# Redesigning a minibinder against an Enterococcus DUF234 domain-containing protein

Target sequence: MISRGASEQAYRYIEPHLDQYMGSIFEKICTEYLWERLLQNDLSFSFLDLASWWGKNPQTKKQEEIDIMGTSGHTSVFGECKWKNELVDTPVLDQLIHRSQMFPYVDNHYLLFSKTGFTLACKERAEQLDNVELVTFADIYTYLSQI

Starting binder: MRYFLLESETLHNEDDGVSLTLPRGEYEVPPGGDEIGFYYRLRNDDGRILYYLVTVTIYPDDDDFDEEISVRRVPRQ

Computed backbone of the complex, before any changes:
């Protein structure tokens, strides 16, 4: 049995590595959530597959990732998953939209997934767009527990 | 010849019945050619995860470039 003091020290050492690991798990949870939304007919769009993609972005010249990418015909969905204590802000949304422009789709949909939520600026920018959804881990938990 | 334009196209893996779409982009390519790789991790609703590497090999051809594109299933990344 670990004493409370020893448990706290172990937790402090493990926590940074746990956040990196949880980032990978959170992406999987977000992917499953999106599949479930499709199966429940709760989306205004559809997709045949969901994938993660990584490679060189020709505009930035950097290795980059798209956490969630799904397509059906000329329709697409792109998702970004952030497992961080910081609120997700507008640059994350703008970068996702920019990355999507590497692909030939014309009916694009975007989701941002956050552990903790979004800044007011990010919420306002998403509201100005009709193809962006902001989703917290709490939203995912609530949705999946009701189906 | 300094730049190669990769056109977006959809590739099919016949054995697995999956489709993968390449990004469109302009690449600065050395005179001898180059190779560009894109990784995909597909996840279906039953949790099965498959990894693919799409490789674009770029060859010099006169004053232009030719390309060869391959799709290969790869180990977990």

All structures and effects on binding described here were computed rather than measured.

## Glutamate 26 to aspartate, asparagine 44 to lysine, threonine 57 to valine

Binder Glu26 grazed target Pro58, Asn44 grazed target Trp35, and Thr57 had no consistent contact. This variant was expected to be a much stronger binder and became the parent.

Asp26 hydrogen-bonded through its backbone to target Pro58 and Lys61, Lys44 formed a salt bridge with target Asp49, and binder Glu28 paired with target Lys56. Better charge pairing may have contributed, though no replacement was tested alone.

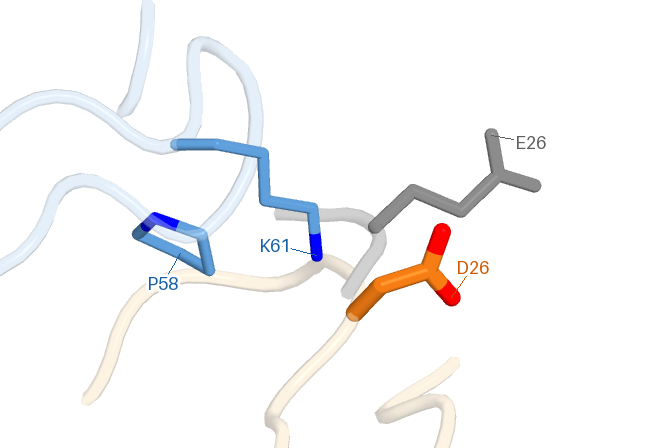
Glutamate 26 to aspartate, with the old side chain gray, the new one orange, and target Pro58 and Lys61 blue. Only one of the repeated predictions is pictured each time, with dashes for its possible hydrogen bonds; the text counts only contacts that most of the models share.

## Arginine 24 to glutamate, tyrosine 40 to histidine, leucine 42 to tyrosine

The backbone of binder Arg24 hydrogen-bonded to target Gln59, while Tyr40 lay against target Trp53 and Leu42 against target Asp49 and Ala51. The replacements were expected to hurt greatly. No reliable pose emerged, so disrupted packing along the target strand was only a possible cause.

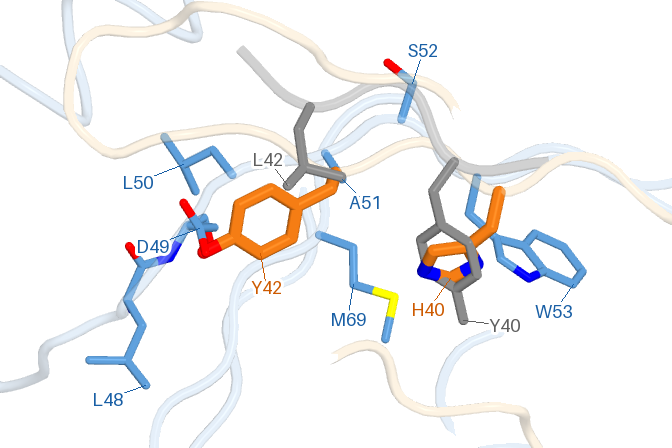
Tyrosine 40 to histidine and leucine 42 to tyrosine, overlaid on the parent's pose near target Asp49, Ala51 and Trp53.

## Glycine 37 to histidine

Binder Gly37 only brushed target Gly55. With histidine there, the design was expected to be a much stronger binder, and it became the parent.

His37 merely skimmed target Trp54 and Gly55, too little to explain the gain. Elsewhere, binder Pro23 reached target Trp53, Thr21 moved its packing from target Phe103 to Tyr105, and Arg24 traded its hydrogen bond to target Gln59 for one to Met102. Binder Asp26 lost its bond to target Pro58. Replacing a flexible glycine may have steadied the strand and reseated the binder.

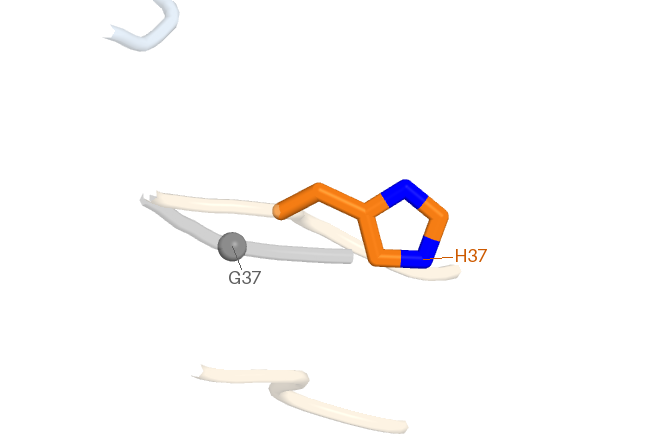
Glycine 37 to histidine in the binder.

## Proline 23 to isoleucine, arginine 24 to phenylalanine

Binder Pro23 nestled against target Trp53, Met102 and Phe103, and Arg24 shared a backbone hydrogen bond with that methionine. A much weaker binder was expected. The pose changed, leaving neither new residue in lasting contact. Proline's rigid ring may have shaped the loop for this hydrophobic patch, although either replacement could have been responsible.

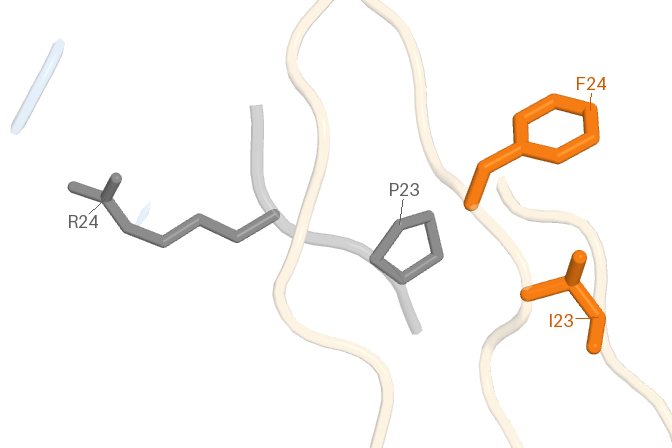
Proline 23 to isoleucine and arginine 24 to phenylalanine, with the parent overlaid on the variant's pose.

## Tyrosine 3 to histidine, aspartate 26 to asparagine, leucine 42 to asparagine

Binder Tyr3 and Asp26 lightly touched target Lys61 and Pro58, respectively, while Leu42 rested on target Asp49 and Ala51. This combination was expected to hurt badly, and the binder could not be placed reliably. Putting a polar amide where leucine had covered alanine was one plausible cause.

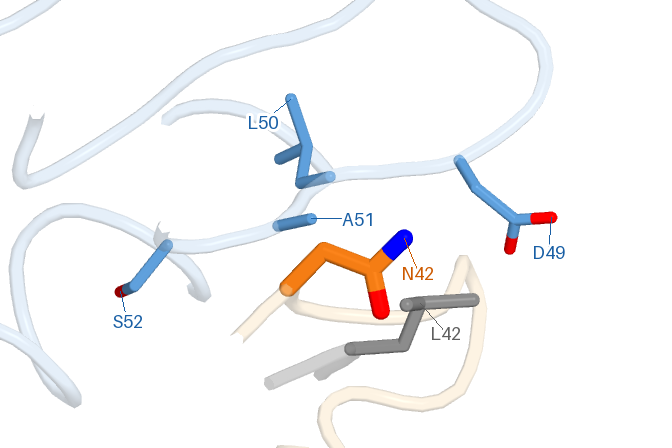
Leucine 42 to asparagine, overlaid on the parent's pose near target Asp49 and Ala51.

## Serine 8 to threonine, aspartate 26 to glutamate

Binder Ser8 sat in a loop against target Pro104, and Asp26 grazed target Pro58. The variant was expected to be a far weaker binder and had no dependable pose. The contacts did not explain so large an effect, particularly as the starting design had carried Glu26.

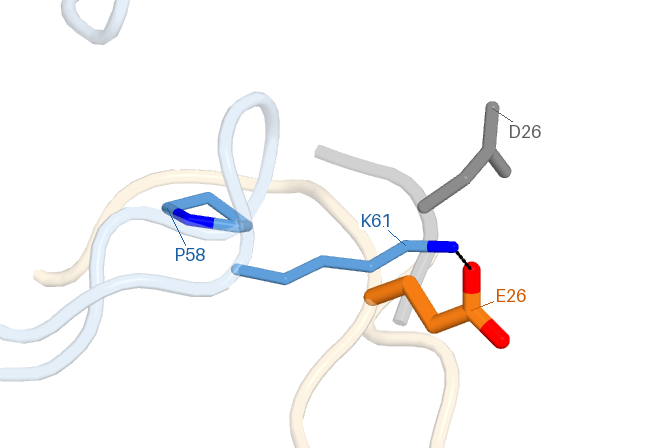
Aspartate 26 to glutamate beside target Pro58 and Lys61.

## Leucine 22 to phenylalanine, tyrosine 39 to methionine

Binder Leu22 brushed target Phe103, while Tyr39 leaned on target Trp54 and paired with its backbone. Together, the replacements were expected to hurt substantially.

Both new residues kept those contacts, but binder Tyr27 lost its hold on target Lys56, and Tyr40 left target Met69. The damage may therefore have been indirect, outweighing new packing between binder Thr21 and target Pro104.

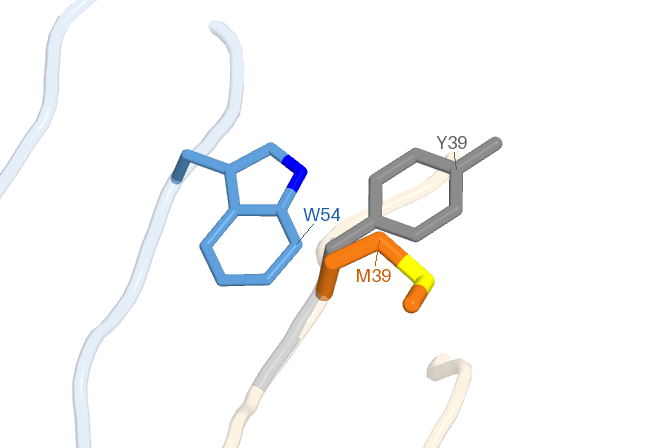
Tyrosine 39 to methionine beside target Trp54.

## Aspartate 34 to valine

Binder Asp34 had no regular partner on the target. Predicted binding was essentially unchanged, and the parent was retained. Val34 also stayed clear of the target, probably explaining why losing the charge mattered little.

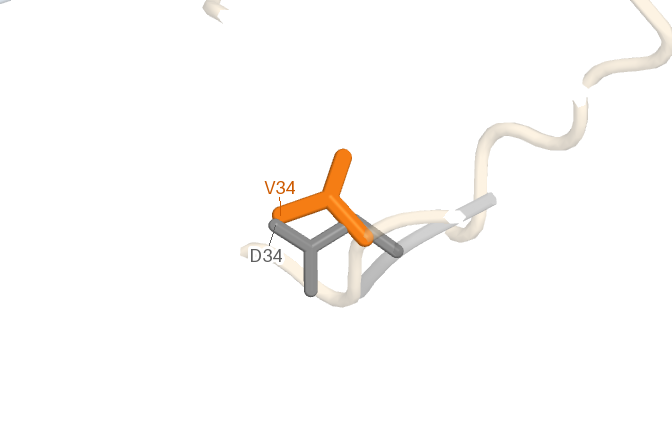
Aspartate 34 to valine in the binder.

## Arginine 41 to tyrosine, arginine 43 to methionine, aspartate 45 to glutamine

Both binder arginines formed salt bridges with target Glu27. Arg41 also touched target Ser52 and Trp54, Arg43 lay along target Lys28 and Thr31, and Asp45 met target Trp35. The result was expected to be a much weaker binder.

Backbone pairing with target Ser52 and Leu50 survived, and all three new side chains found packing partners. However, both salt bridges and a further hydrogen bond to Ser52 vanished, and binder Arg76 approached the like-charged target Lys28. Packing apparently could not replace charge complementarity.

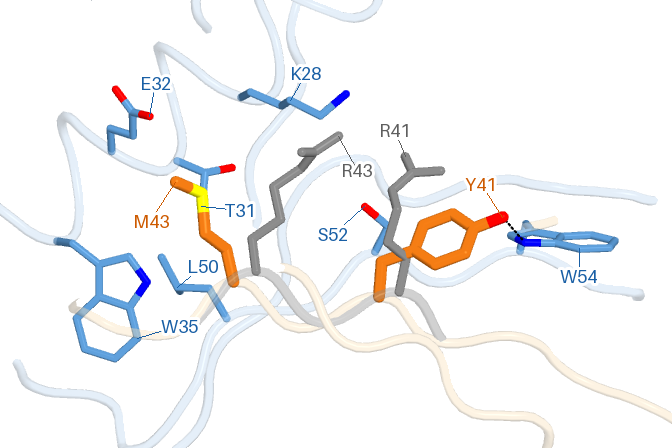
Arginine 41 to tyrosine and arginine 43 to methionine near target Thr31, Trp35, Ser52 and Trp54.

## Valine 18 to lysine, arginine 24 to lysine, tyrosine 40 to serine

Binder Val18 skimmed target Asp49, Arg24 paired with the backbone of target Met102, and Tyr40 covered target Trp53 and Met69. These replacements were expected to hurt severely, and no trustworthy pose was found. Losing the aromatic ring was a reasonable suspect, since serine is too small to cover the same surface.

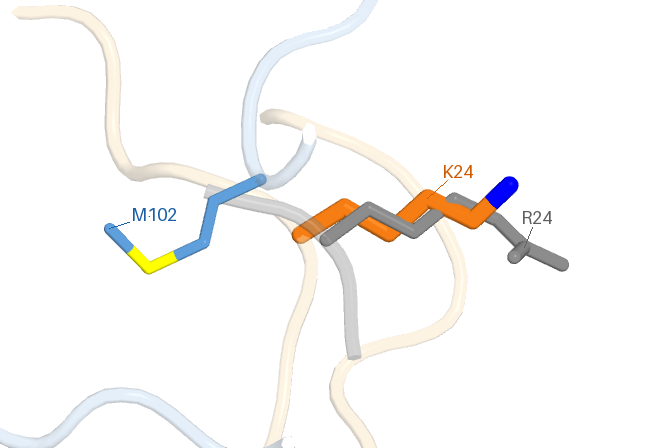
Arginine 24 to lysine, overlaid on the parent's pose beside target Met102.

## Lysine 44 to leucine

Binder Lys44 lay against target Asp49 in a salt bridge. The variant was expected to bind about as well as the parent, which was kept. Leu44 only grazed target Trp35 and Asp49, suggesting that the bridge was dispensable, perhaps because water competed for its charges.

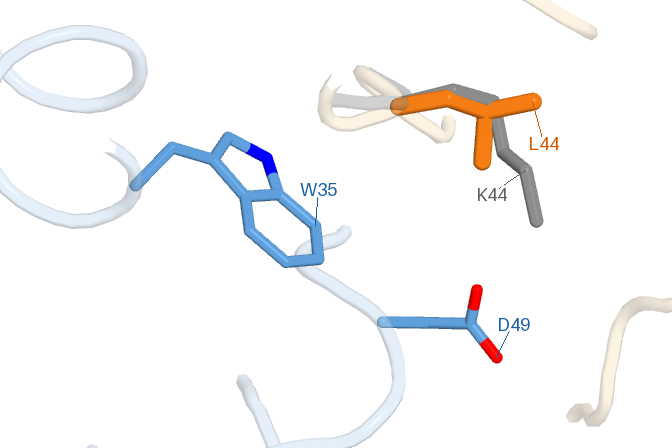
Lysine 44 to leucine near target Trp35 and Asp49.

## Arginine 41 to glutamine

Binder Arg41 paired with target Glu27, hydrogen-bonded to target Ser52, and rested against that serine and target Trp54. This single replacement was expected to hurt greatly.

Gln41 kept the backbone pairing and the Trp54 contact, but lost the salt bridge and the other Ser52 contacts. Binder Tyr27 also lost its hydrogen bond to target Lys56. The site seemed to need arginine's reach and positive charge.

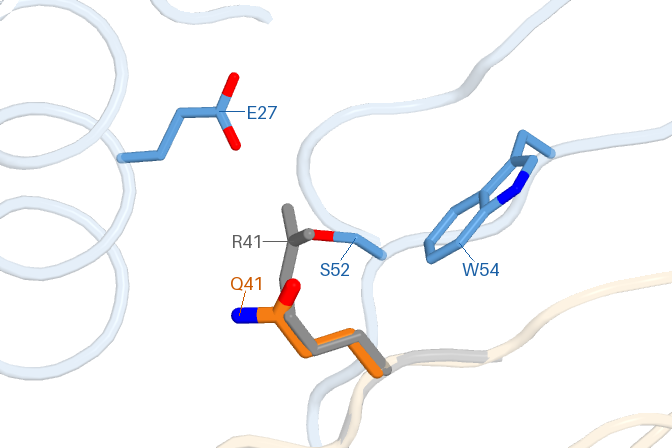
Arginine 41 to glutamine with target Glu27, Ser52 and Trp54.

## Phenylalanine 38 to glutamate, tyrosine 40 to histidine, arginine 43 to glutamate

Binder Phe38 and Tyr40 both pressed against target Trp53, while Arg43 formed a salt bridge with target Glu27. A far weaker binder was expected, and its placement was uncertain. Reduced hydrophobic cover and repulsion from Glu27 could both have contributed.

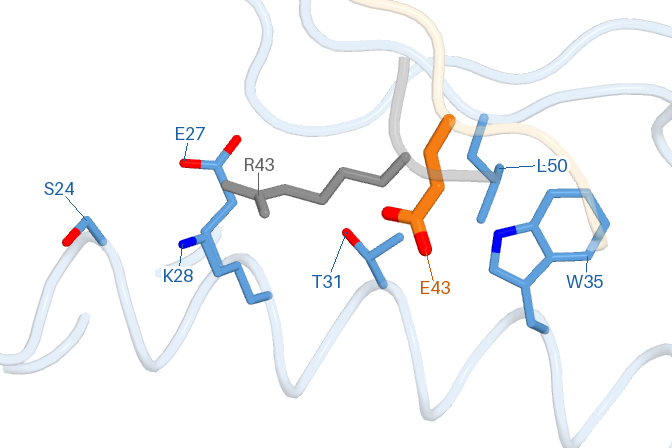
Arginine 43 to glutamate near target Glu27, Lys28, Thr31 and Trp35.

## Proline 23 to leucine, tyrosine 27 to arginine, leucine 42 to methionine

Binder Pro23 met target Trp53, Met102 and Phe103, Tyr27 engaged target Lys56 and Pro58, and Leu42 touched target Asp49 and Ala51. Replacing them was expected to hurt badly. With separate packing sites altered and no credible pose, the cause could not be narrowed down.

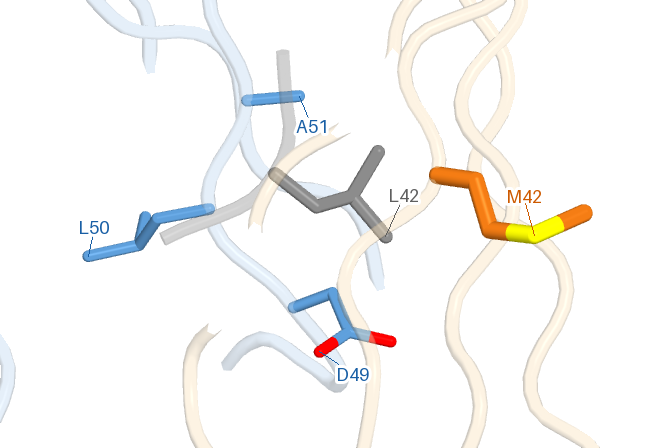
Leucine 42 to methionine, overlaid on the parent's pose near target Asp49, Leu50 and Ala51.

## Serine 8 to glycine, aspartate 34 to valine

Binder Ser8 rested on target Pro104, while Asp34 lay outside the interface. The pair was expected to help, and this variant became the parent.

Gly8 hardly reached Pro104, which binder Thr21 now contacted, and Val34 remained uninvolved. Since valine alone had been neutral in the same parent, glycine was the likelier contributor, perhaps by making room around the target loop.

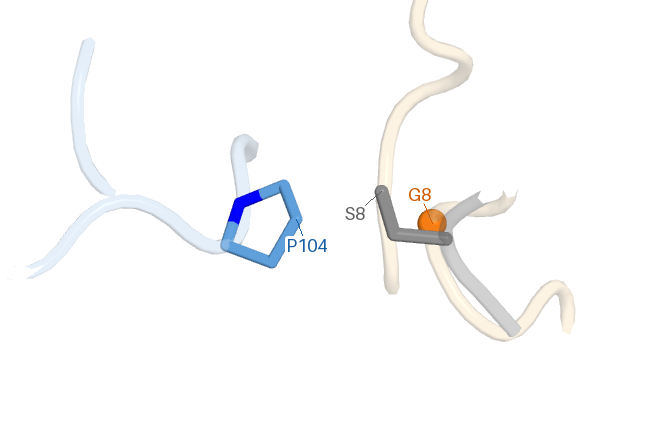
Serine 8 to glycine beside target Pro104.

## Threonine 21 to methionine, arginine 24 to tryptophan, arginine 43 to aspartate

Binder Thr21 touched target Pro104 and hydrogen-bonded to target Tyr105. Arg24 bonded to target Met102, and Arg43 contacted target Lys28, Thr31, Trp35 and Leu50. The variant was expected to be a much weaker binder.

The pose shifted, none of the new residues held a contact, and binder Pro23 left target Trp53. Added bulk near the target loop or the reversed charge near its helix may have displaced the binder.

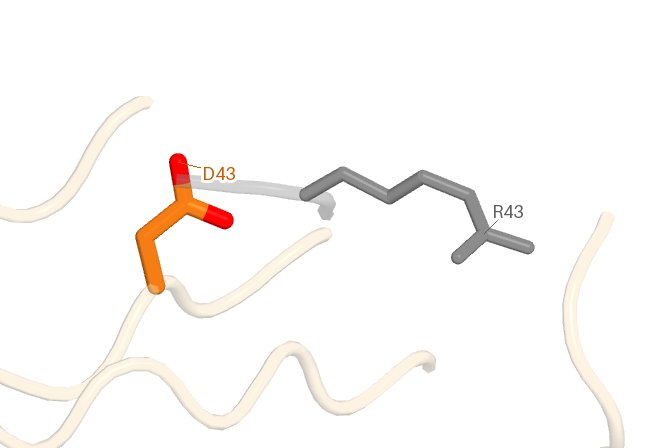
Arginine 43 to aspartate, with the parent overlaid on the variant's pose.

## Glycine 8 to isoleucine, leucine 22 to tryptophan, arginine 41 to threonine

Binder Gly8 and Leu22 skirted target Pro104, while Arg41 engaged target Glu27, Ser52 and Trp54. The replacements were expected to hurt severely and left no reliable pose. That fitted the earlier cost of removing Arg41, though crowding near Pro104 could also have mattered.

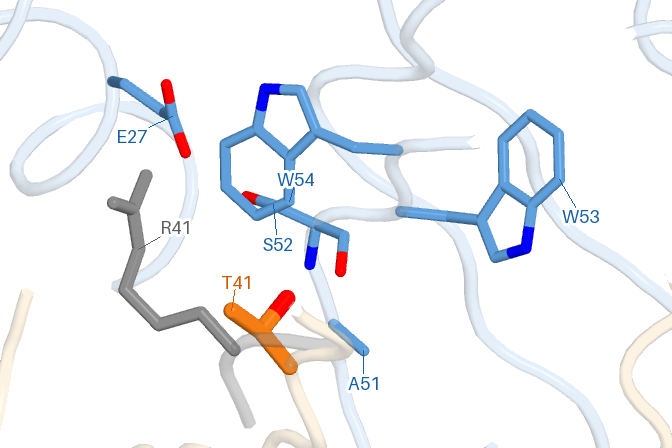
Arginine 41 to threonine, overlaid on the parent's pose near target Glu27, Ser52 and Trp54.

## Glycine 17 to alanine, histidine 37 to phenylalanine, arginine 43 to alanine

Binder Gly17 grazed target Asp49, His37 brushed target Trp54 and Gly55, and Arg43 lay across target Lys28 and Thr31. A weaker binder was expected.

Ala17 and Phe37 made little or no contact. Ala43 kept the backbone hydrogen bonds to target Trp35 and Leu50 but lost the helix packing, and binder Arg41 lost its salt bridge to target Glu27. Arg43 may have helped position its neighbor, though it was never replaced alone.

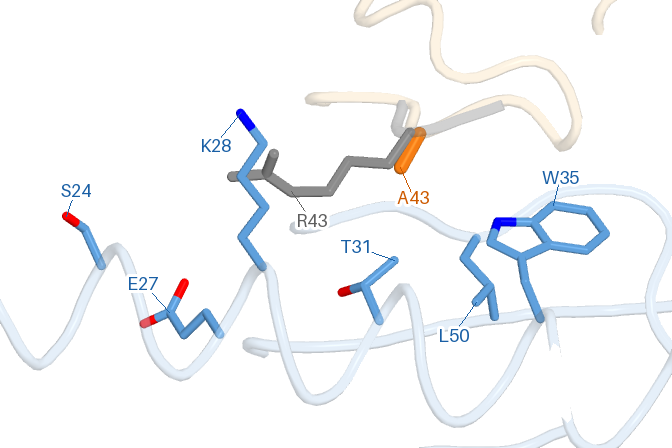
Arginine 43 to alanine near target Glu27, Lys28, Thr31, Trp35 and Leu50.

## The final design and what the target favors

The best design was expected to be a much stronger binder than the start. It carried serine 8 to glycine, glutamate 26 to aspartate, aspartate 34 to valine, glycine 37 to histidine, asparagine 44 to lysine and threonine 57 to valine.

Final sequence: MRYFLLEGETLHNEDDGVSLTLPRGDYEVPPGGVEIHFYYRLRKDDGRILYYLVTVVIYPDDDDFDEEISVRRVPRQ

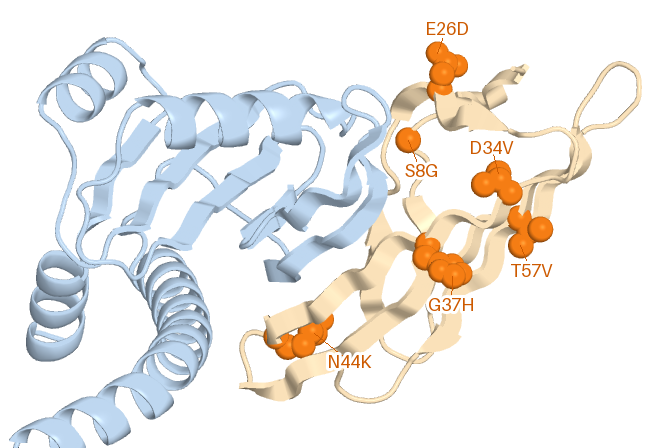
The final complex, with the target pale blue, the binder pale orange, and side chains that differ from the start as orange spheres.

The predictions favored a binder strand whose backbone paired with target Trp54, Ser52 and Leu50 through binder positions 39, 41 and 43. The clearest side-chain preference was for a long, positive arginine at 41, reaching target Glu27. Histidine was strongly favored over glycine at binder position 37, probably for indirect reasons.

Grouped replacements gave more tentative support to aromatic binder residues at 38 to 40 against the target's tryptophans, Leu42 over target Ala51, Arg43 along the target helix, and Tyr27 beside target Lys56 and Pro58. Around target Met102 to Tyr105, the predictions favored the binder's compact Gly8, Thr21 and Pro23.

Binder positions 34 and 44 each tolerated a hydrophobic replacement. The changes to avoid, by these predictions, were removing Arg41 and, less certainly, placing an acid at 43, putting small or polar groups in place of the strand's hydrophobic side chains, and adding bulk at binder positions 21 to 24.